Engineer: The target is glutaredoxin from Candidatus Woesearchaeota: MTLITLYTTKGCTKCPAAKKLCREVAEETGSGYEEVDLEEHMIEALQRQIASAPTIVINREVAFRSVVPTKQELMSKIKELSR

The starting binder is this nanobody, numbered sequentially along its chain: QVQLVETGGGSVQAGDSLTLSCAASERISSYNPMGWYRQVPGKEREPVAALNYGTSTTNYADSVEGRFTISRDNAKNTMYLRMSSLKPEDTAVYYCAAGGRRPDGGFVLYWGQGTQVTVSS

A model of the two together, with the target as the first chain:
């Protein structure tokens, strides 16, 4: 099962759009979905070399840093990484 | 963007204590979270300590928990890392970091130039 993890913060004005996108794609692909707040989990995020938001991780691979991809880009990346 | 300057590094003996300071060019209260990284040459930067101002919580890497304390003083516009019971393994360049909003609406950690800490056996 593919897991989408979205790294966010409260001060990130792009992050609401990223949340909506990731939830929609997770439902359509049958993927798991979780959010991680960088302000609360800075140590864990930095151990994975994540220092910006929004950042989308698929399973264990950082797929998109500091951007909100299109739905098609995200779905294509999930298919690529699920092989 | 904020400018961060670390000071207080130096050479010490194992078992000693040392306090690092991180002075900010802007109001430090406008940044969250804040923290300290360190880097040994040839390795990736690793997190050391983090402070979430909004929840008043601190978090530490397992390797330093119980020995290091992060704090900040908004009146002095400065963040601190108190390091005690230093070990040779703590030798590294230490960077402070401050979380802020990018012009495009995203979020990023800003960091300084670093300060060297060397702990001899």
């Amino acid at each position: 099962m593919t897991l989408i993890t979205l790294y966010t913060t409260k001060g990130c004005t792009k992050c609401p759009a990223a949340k909506k996108l990731c939830r929609e794609v997770a439902e359509e692909t049958g993927s798991g979905y979780e959010e991680v707040d960088l302000e609360e989990h800075m140590i864990e995020a930095l151990q994975r070399q994540i220092a910006s938001a929004p950042t989308i991780v698929i399973n264990r691979e950082v797929a998109f840093r500091s951007v909100v991809p299109t739905k098609q880009e995200l779905m294509s990346k999930i298919k690529e990484l699920s092989r | 963007q904020v400018q961060l300057v670390e000071t207080g590094g130096g050479s010490v003996q194992a078992g000693d204590s040392l306090t690092l300071s991180c002075a900010a060019s802007e109001r430090i209260s406008s940044y969250n979270p804040m923290g300290w990284y360190r880097q040994v040459p040839g390795k990736e930067r690793e997190p050391v300590a983090a402070l979430n101002y909004g929840t008043s919580t601190t978090n530490y890497a397992d390797s330093v928990e119980g020995r290091f304390t992060i704090s900040r003083d908004n009146a002095k516009n400065t963040m601190y890392l108190r390091m005690s019971s230093l070990k040779p393994e703590d030798t590294a360049v230490y960077y402070c970091a401050a979380g802020g909003r990018r012009p495009d609406g995203g979020f990023v950690l800003y960091w300084g130039q670093g300060t060297q800490v060397t702990v001899s056996s």

Analyst: All the structures and binding effects discussed here are computed, not measured.

Engineer: Does changing the binder's asparagine 52 to lysine weaken its interaction with the target?

Analyst: Yes, the predicted interaction weakens. Asn52, in the CDR2 loop, hydrogen-bonds to the backbone of target Glu39. Lysine may be too long to keep that bond, but the variant has no reliable pose to confirm this.

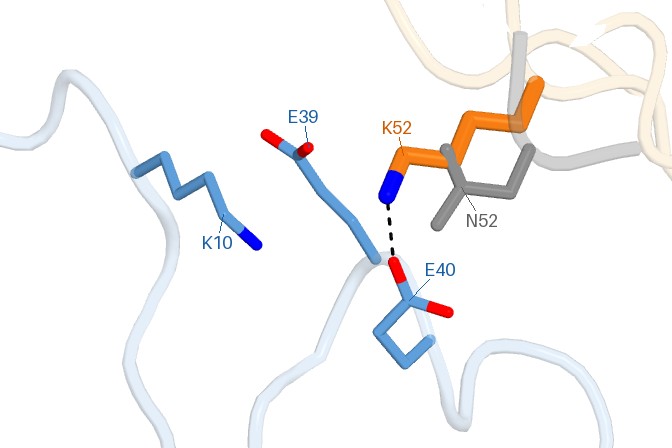
Asparagine 52 to lysine near target Lys10, Glu39 and Glu40, with the old side chain gray, the new one orange and target residues blue. In every panel, a dashed line is a polar contact in that particular model; the discussion ignores those that don't recur across predictions.

Engineer: Would glycine 105 to threonine likely compromise the binder's hold?

Analyst: Yes, a large loss is predicted. Gly105, in CDR3, hydrogen-bonds through its backbone to target Thr13. The variant cannot be placed with confidence; a branched side chain may crowd that close approach or resist the backbone shape glycine allows.

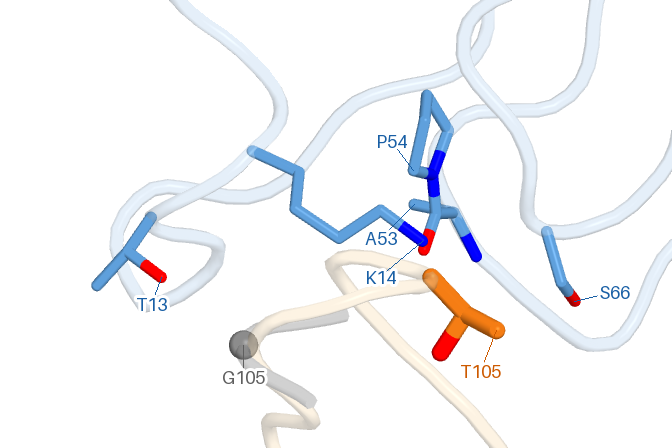
Glycine 105 to threonine, overlaid on the parent pose near target Thr13, Lys14 and Ser66.

Engineer: Up, down or flat: how does valine 108 to glutamate affect binding?

Analyst: Up, by prediction, and this variant becomes the parent sequence. Val108 in CDR3 rests against target Ser52, whereas glutamate only grazes target Ala51 and Ser52. The position may suit a side chain that favors water, but no new contact explains the gain.

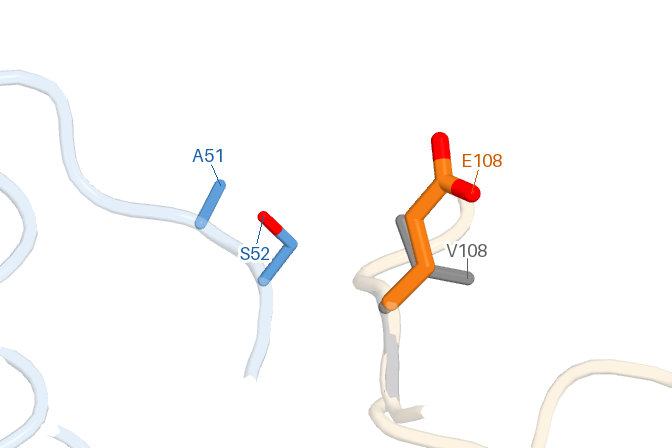
Valine 108 to glutamate beside target Ala51 and Ser52.

Engineer: What's the binding outcome of phenylalanine 107 to valine?

Analyst: A predicted reduction. This CDR3 ring nestles against target Thr9, Leu38, Ser52 and Ala53. Valine keeps the backbone hydrogen bond to Ala53 but packs against target Thr9, Gly11 and Cys12. Other contacts shift too, though the likeliest cause is that valine leaves the ring's space partly empty.

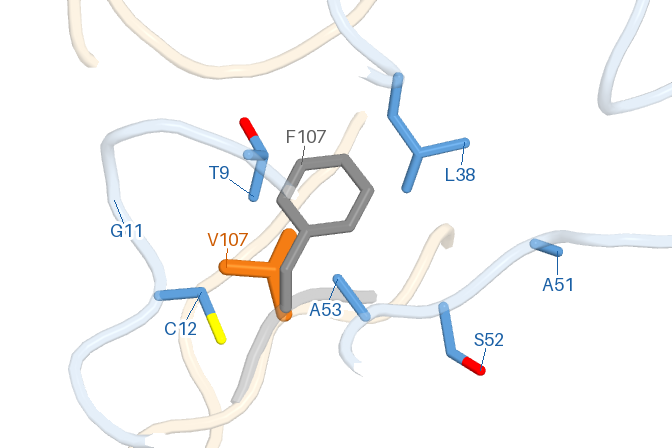
Phenylalanine 107 to valine among target Thr9, Gly11, Cys12, Leu38 and Ala53.

Engineer: Evaluate the effect of asparagine 32 to histidine on affinity.

Analyst: Predicted affinity falls sharply. Asn32, in CDR1, hydrogen-bonds to target Glu39. Histidine can also donate a hydrogen bond, but its ring may not fit the same geometry. With the variant's pose uncertain, that remains an inference.

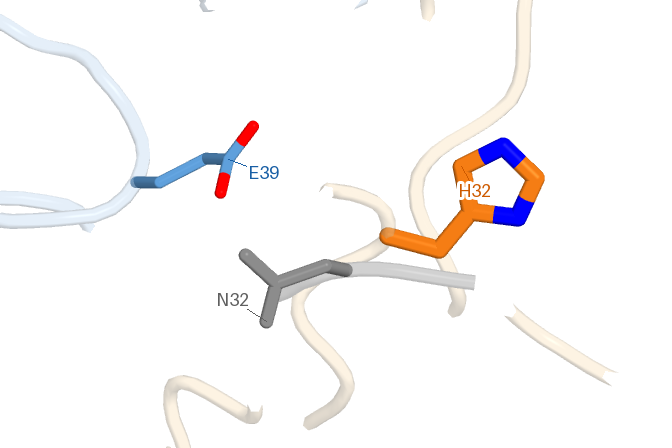
Asparagine 32 to histidine near target Glu39.

Engineer: What about asparagine 32 to leucine? Worth it?

Analyst: Probably not; binding is predicted to fall steeply. No dependable pose emerges. Leucine is close to asparagine in size but its side chain cannot hydrogen-bond to target Glu39, which suggests that the polar amide matters.

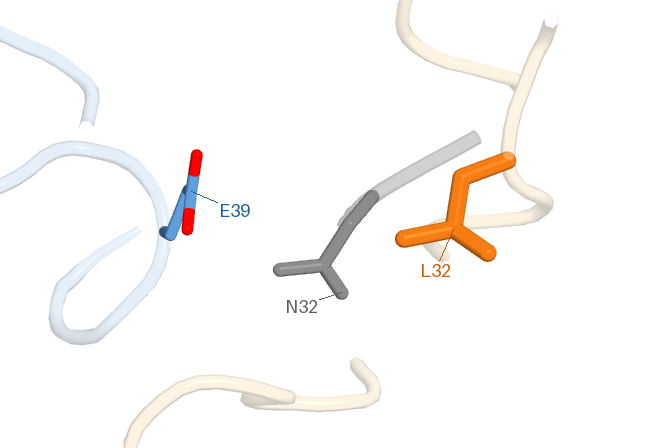
Asparagine 32 to leucine, overlaid on the parent pose near target Glu39.

Engineer: Does asparagine 52 to serine weaken the interaction?

Analyst: Yes, it weakens the modelled interaction. Serine still hydrogen-bonds to the backbone of target Glu39, so the contacts don't explain the loss. Asparagine's reach may simply suit that bond better.

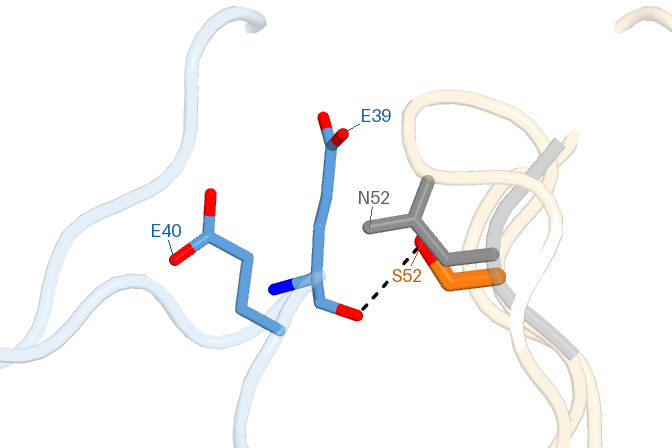
Asparagine 52 to serine beside target Glu39 and Glu40.

Engineer: Would asparagine 59 to leucine likely compromise the hold?

Analyst: Yes, severely, according to the prediction. Asn59 in CDR2 only brushes target Glu40 and Ile43, while leucine settles against Ile43. That added packing doesn't account for a loss; perhaps a nonpolar group is poorly suited beside the charged Glu40.

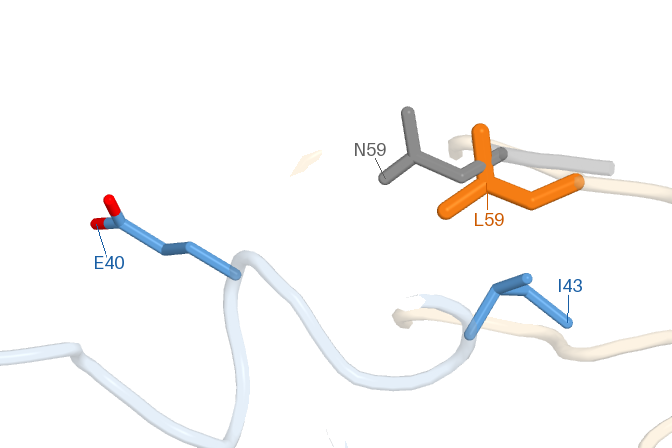
Asparagine 59 to leucine beside target Glu40 and Ile43.

Engineer: Up, down or flat for glycine 54 to serine?

Analyst: Predicted binding goes up, and Ser54 joins Glu108 in the parent sequence. This CDR2 glycine has no lasting target contact, and serine only just reaches target Glu39. So light a touch explains little, but serine may make the loop less flexible.

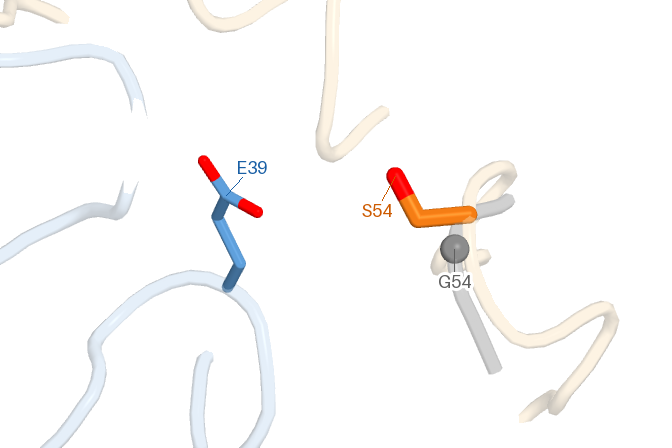
Glycine 54 to serine near target Glu39.

Engineer: What's the binding outcome of aspartate 104 to phenylalanine?

Analyst: A large predicted reduction. Asp104 in CDR3 forms a salt bridge with target Lys14, which an uncharged ring cannot do. The variant's placement is unresolved, but losing that charge pair is a plausible cause.

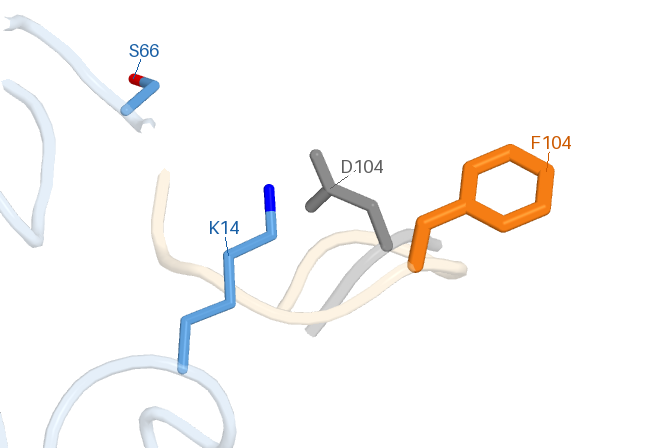
Aspartate 104 to phenylalanine near target Lys14 and Ser66.

Engineer: Evaluate the effect of asparagine 52 to arginine on affinity.

Analyst: Computed affinity decreases greatly. Arginine lies against target Glu39 and Glu40 and forms a salt bridge with Glu40, but gives up the bond to the Glu39 backbone. Together with lysine and serine, this suggests that asparagine's exact fit matters more here than complementary charge.

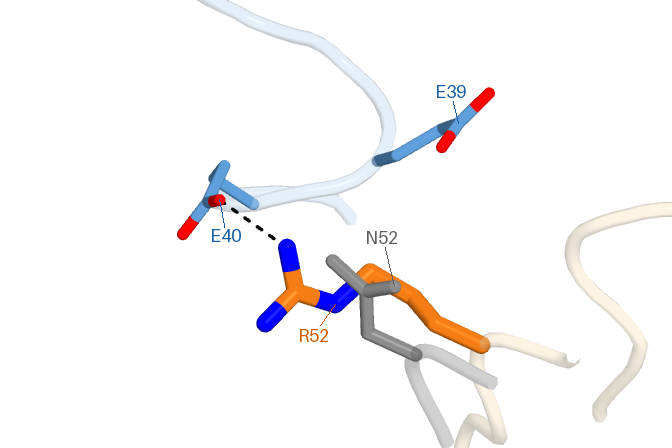
Asparagine 52 to arginine beside target Glu39 and Glu40.

Engineer: Is asparagine 32 to tyrosine worth it?

Analyst: Probably not; a steep fall in binding is predicted. The bond to target Glu39 disappears, and tyrosine finds no stable partner. Elsewhere, binder Gly105 gains a backbone hydrogen bond with target Lys14, while binder Leu109 leaves target Leu46. The bulky ring may shift how the nanobody sits.

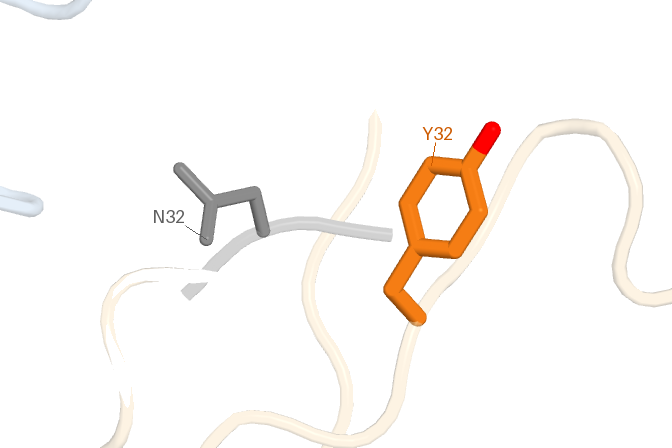
Asparagine 32 to tyrosine, with the parent overlaid on the variant's pose and no target residue close enough to draw.

Engineer: Does glycine 105 to arginine weaken the interaction?

Analyst: Yes, the predicted interaction is far weaker. As with threonine, there is no trustworthy pose. Adding a side chain may disturb the backbone bonding to target Thr13, and arginine would also bring positive charge near target Lys14.

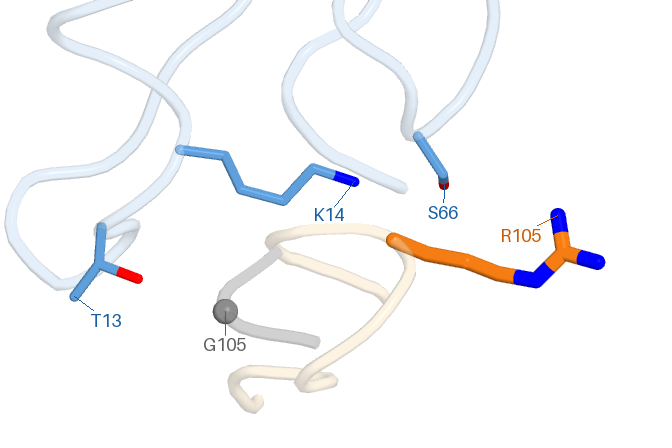
Glycine 105 to arginine, overlaid on the parent pose near target Thr13, Lys14 and Ser66.

Engineer: Would leucine 109 to isoleucine likely compromise the hold?

Analyst: Yes, the hold is expected to loosen. At this CDR3 position, both residues contact target Met42, Leu46 and Ala51 and share a backbone hydrogen bond with Ala51. However, binder Pro47 loses target Leu46, and binder Phe107 trades target Ser52 for Glu39. Branching closer to the backbone may unsettle the surrounding packing.

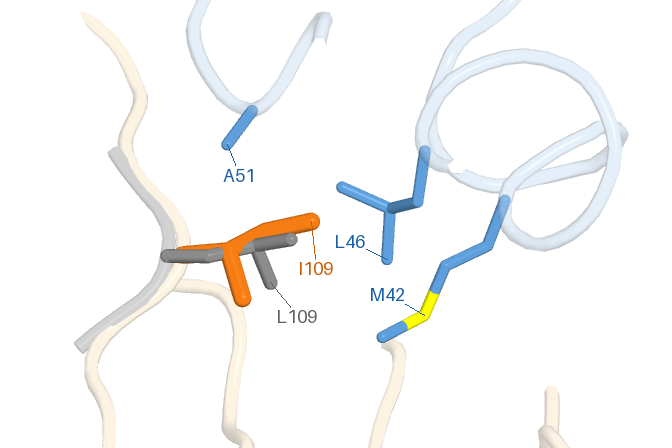
Leucine 109 to isoleucine among target Met42, Leu46 and Ala51.

Engineer: Up, down or flat: how does phenylalanine 107 to glutamate affect binding?

Analyst: Far down, in the prediction. The variant's pose is too uncertain to read contacts from. Glutamate removes the ring and would put a charge against target Leu38 and Ala53, where shedding its water is probably costly.

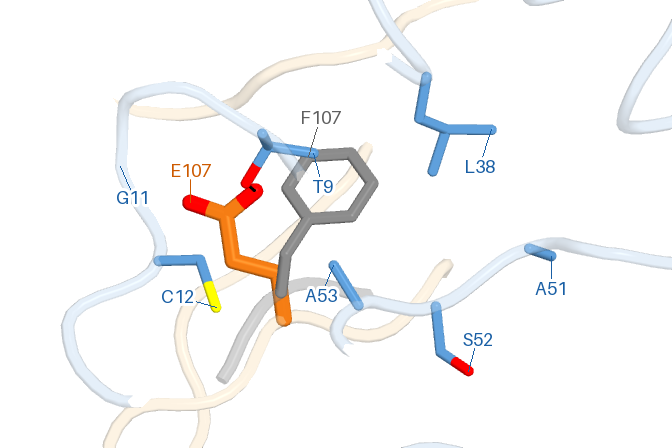
Phenylalanine 107 to glutamate among target Thr9, Leu38, Ser52 and Ala53.

Engineer: What's the binding outcome of arginine 101 to isoleucine?

Analyst: A predicted improvement, so Ile101 enters the parent sequence alongside Ser54 and Glu108. Arg101 in CDR3 merely skims target Gly11 and Thr13, whereas isoleucine sits against Gly11. A compact nonpolar side chain may fit this target loop better than a long charged one. The gain comes despite binder Gly105 losing a hydrogen bond to Thr13, although their backbone-to-backbone bond remains.

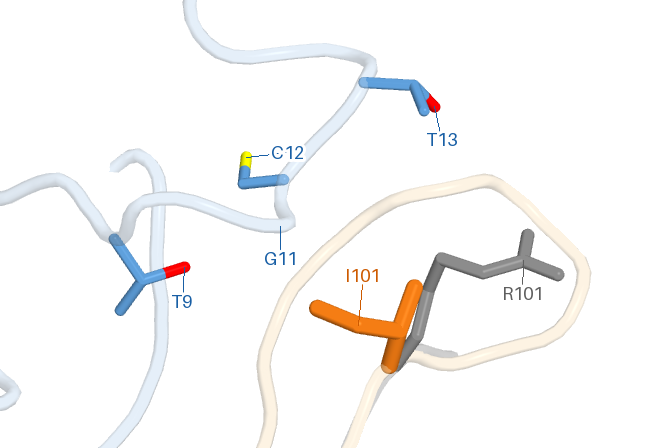
Arginine 101 to isoleucine near target Thr9, Gly11, Cys12 and Thr13.

Engineer: Evaluate asparagine 32 to leucine on this updated parent sequence.

Analyst: Predicted affinity again drops sharply. Leucine loses the bond to target Glu39 and makes no lasting contact of its own. Binder Met34 replaces Pro33 against target Glu39 and Met42, suggesting that Asn32 helps keep CDR1 in position.

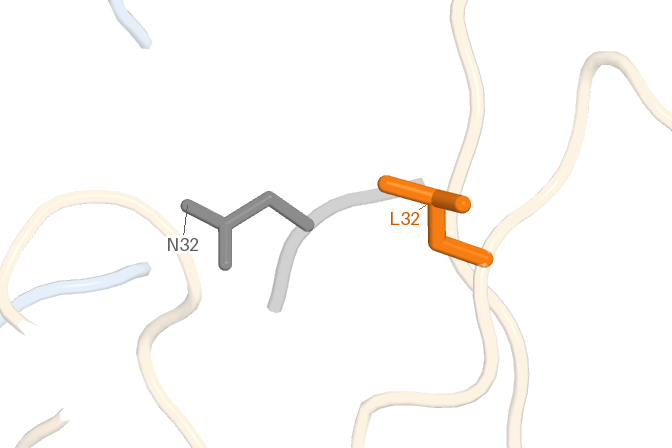
Asparagine 32 to leucine, with the parent overlaid on the variant's pose and no target residue close enough to draw.

Engineer: And asparagine 32 to tyrosine on that same parent sequence, worth it?

Analyst: Probably not; binding is predicted to fall. Tyrosine again has no steady target contact, and binder Met34 takes over from Pro33 as it does with leucine. Target Glu39 loses its hydrogen bonds to both binder positions 32 and 52, so the disturbance appears to spread to CDR2.

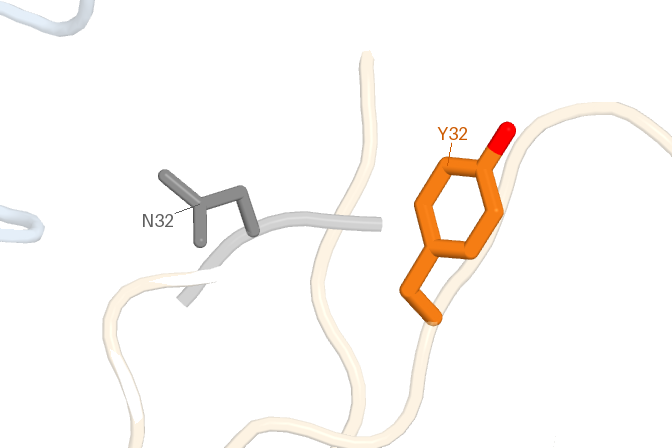
Asparagine 32 to tyrosine, with the parent superimposed on the variant's pose and no target residue within drawing range.

Engineer: Does phenylalanine 107 to tryptophan weaken the interaction?

Analyst: No, the predicted interaction is essentially unaffected, and the parent sequence keeps phenylalanine. Tryptophan preserves the packing against target Thr9, Leu38, Ser52 and Ala53, along with the backbone bond to Ala53. It also reaches target Ala51, without evident benefit. Either aromatic ring seems to fill the site adequately.

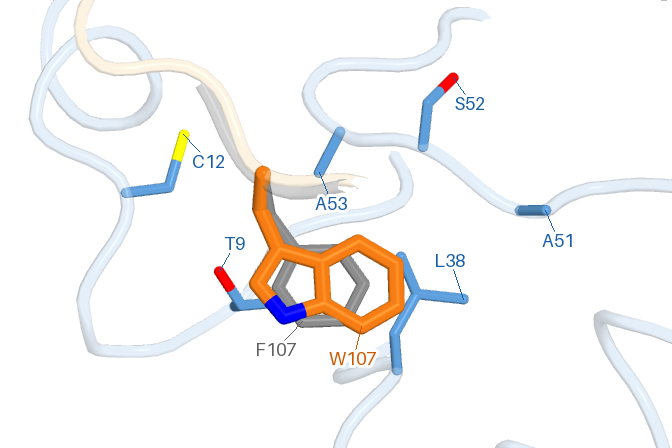
Phenylalanine 107 to tryptophan among target Thr9, Leu38, Ala51, Ser52 and Ala53.

Engineer: Which design comes out best overall?

Analyst: The one combining valine 108 to glutamate, glycine 54 to serine and arginine 101 to isoleucine. Its predicted binding is far better than the starting design's, with moderate confidence in the modelled interface. Its sequence is: QVQLVETGGGSVQAGDSLTLSCAASERISSYNPMGWYRQVPGKEREPVAALNYSTSTTNYADSVEGRFTISRDNAKNTMYLRMSSLKPEDTAVYYCAAGGIRPDGGFELYWGQGTQVTVSS

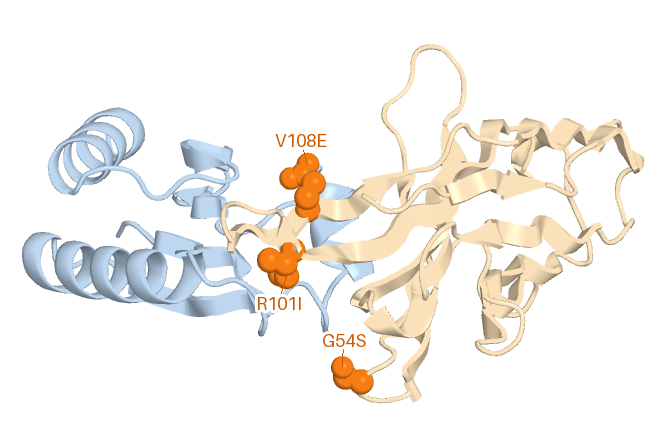
The final complex, with the target pale blue, the binder pale orange and the substituted Ser54, Ile101 and Glu108 side chains as orange spheres.

Engineer: So what does this target want from a binder?

Analyst: The predictions favor a CDR3 that pairs its backbone with target Thr13, Ala53 and Ala51, through binder positions 105, 107 and 109 respectively. They prefer glycine at 105, an aromatic ring at 107 and leucine over isoleucine at 109, with aspartate at 104 to meet target Lys14.

Around target Glu39, they favor the short, neutral amides of binder Asn32 and Asn52, where every replacement tried lowers predicted binding. Binder Pro33, Pro47 and Ala50 cover the nonpolar helix face formed by target Met42, Ile43 and Leu46, although no substitution tests them.

The predicted gains come at lightly engaged binder positions: a small polar serine at 54, a nonpolar isoleucine at 101 and a charged glutamate at 108. Light contact does not guarantee tolerance, however, as leucine at 59 shows. The predictions also argue against long positive side chains at 52, rings or nonpolar groups at 32, added bulk at 105, small or charged residues at 107, and trading the salt bridge at 104 for a nonpolar ring.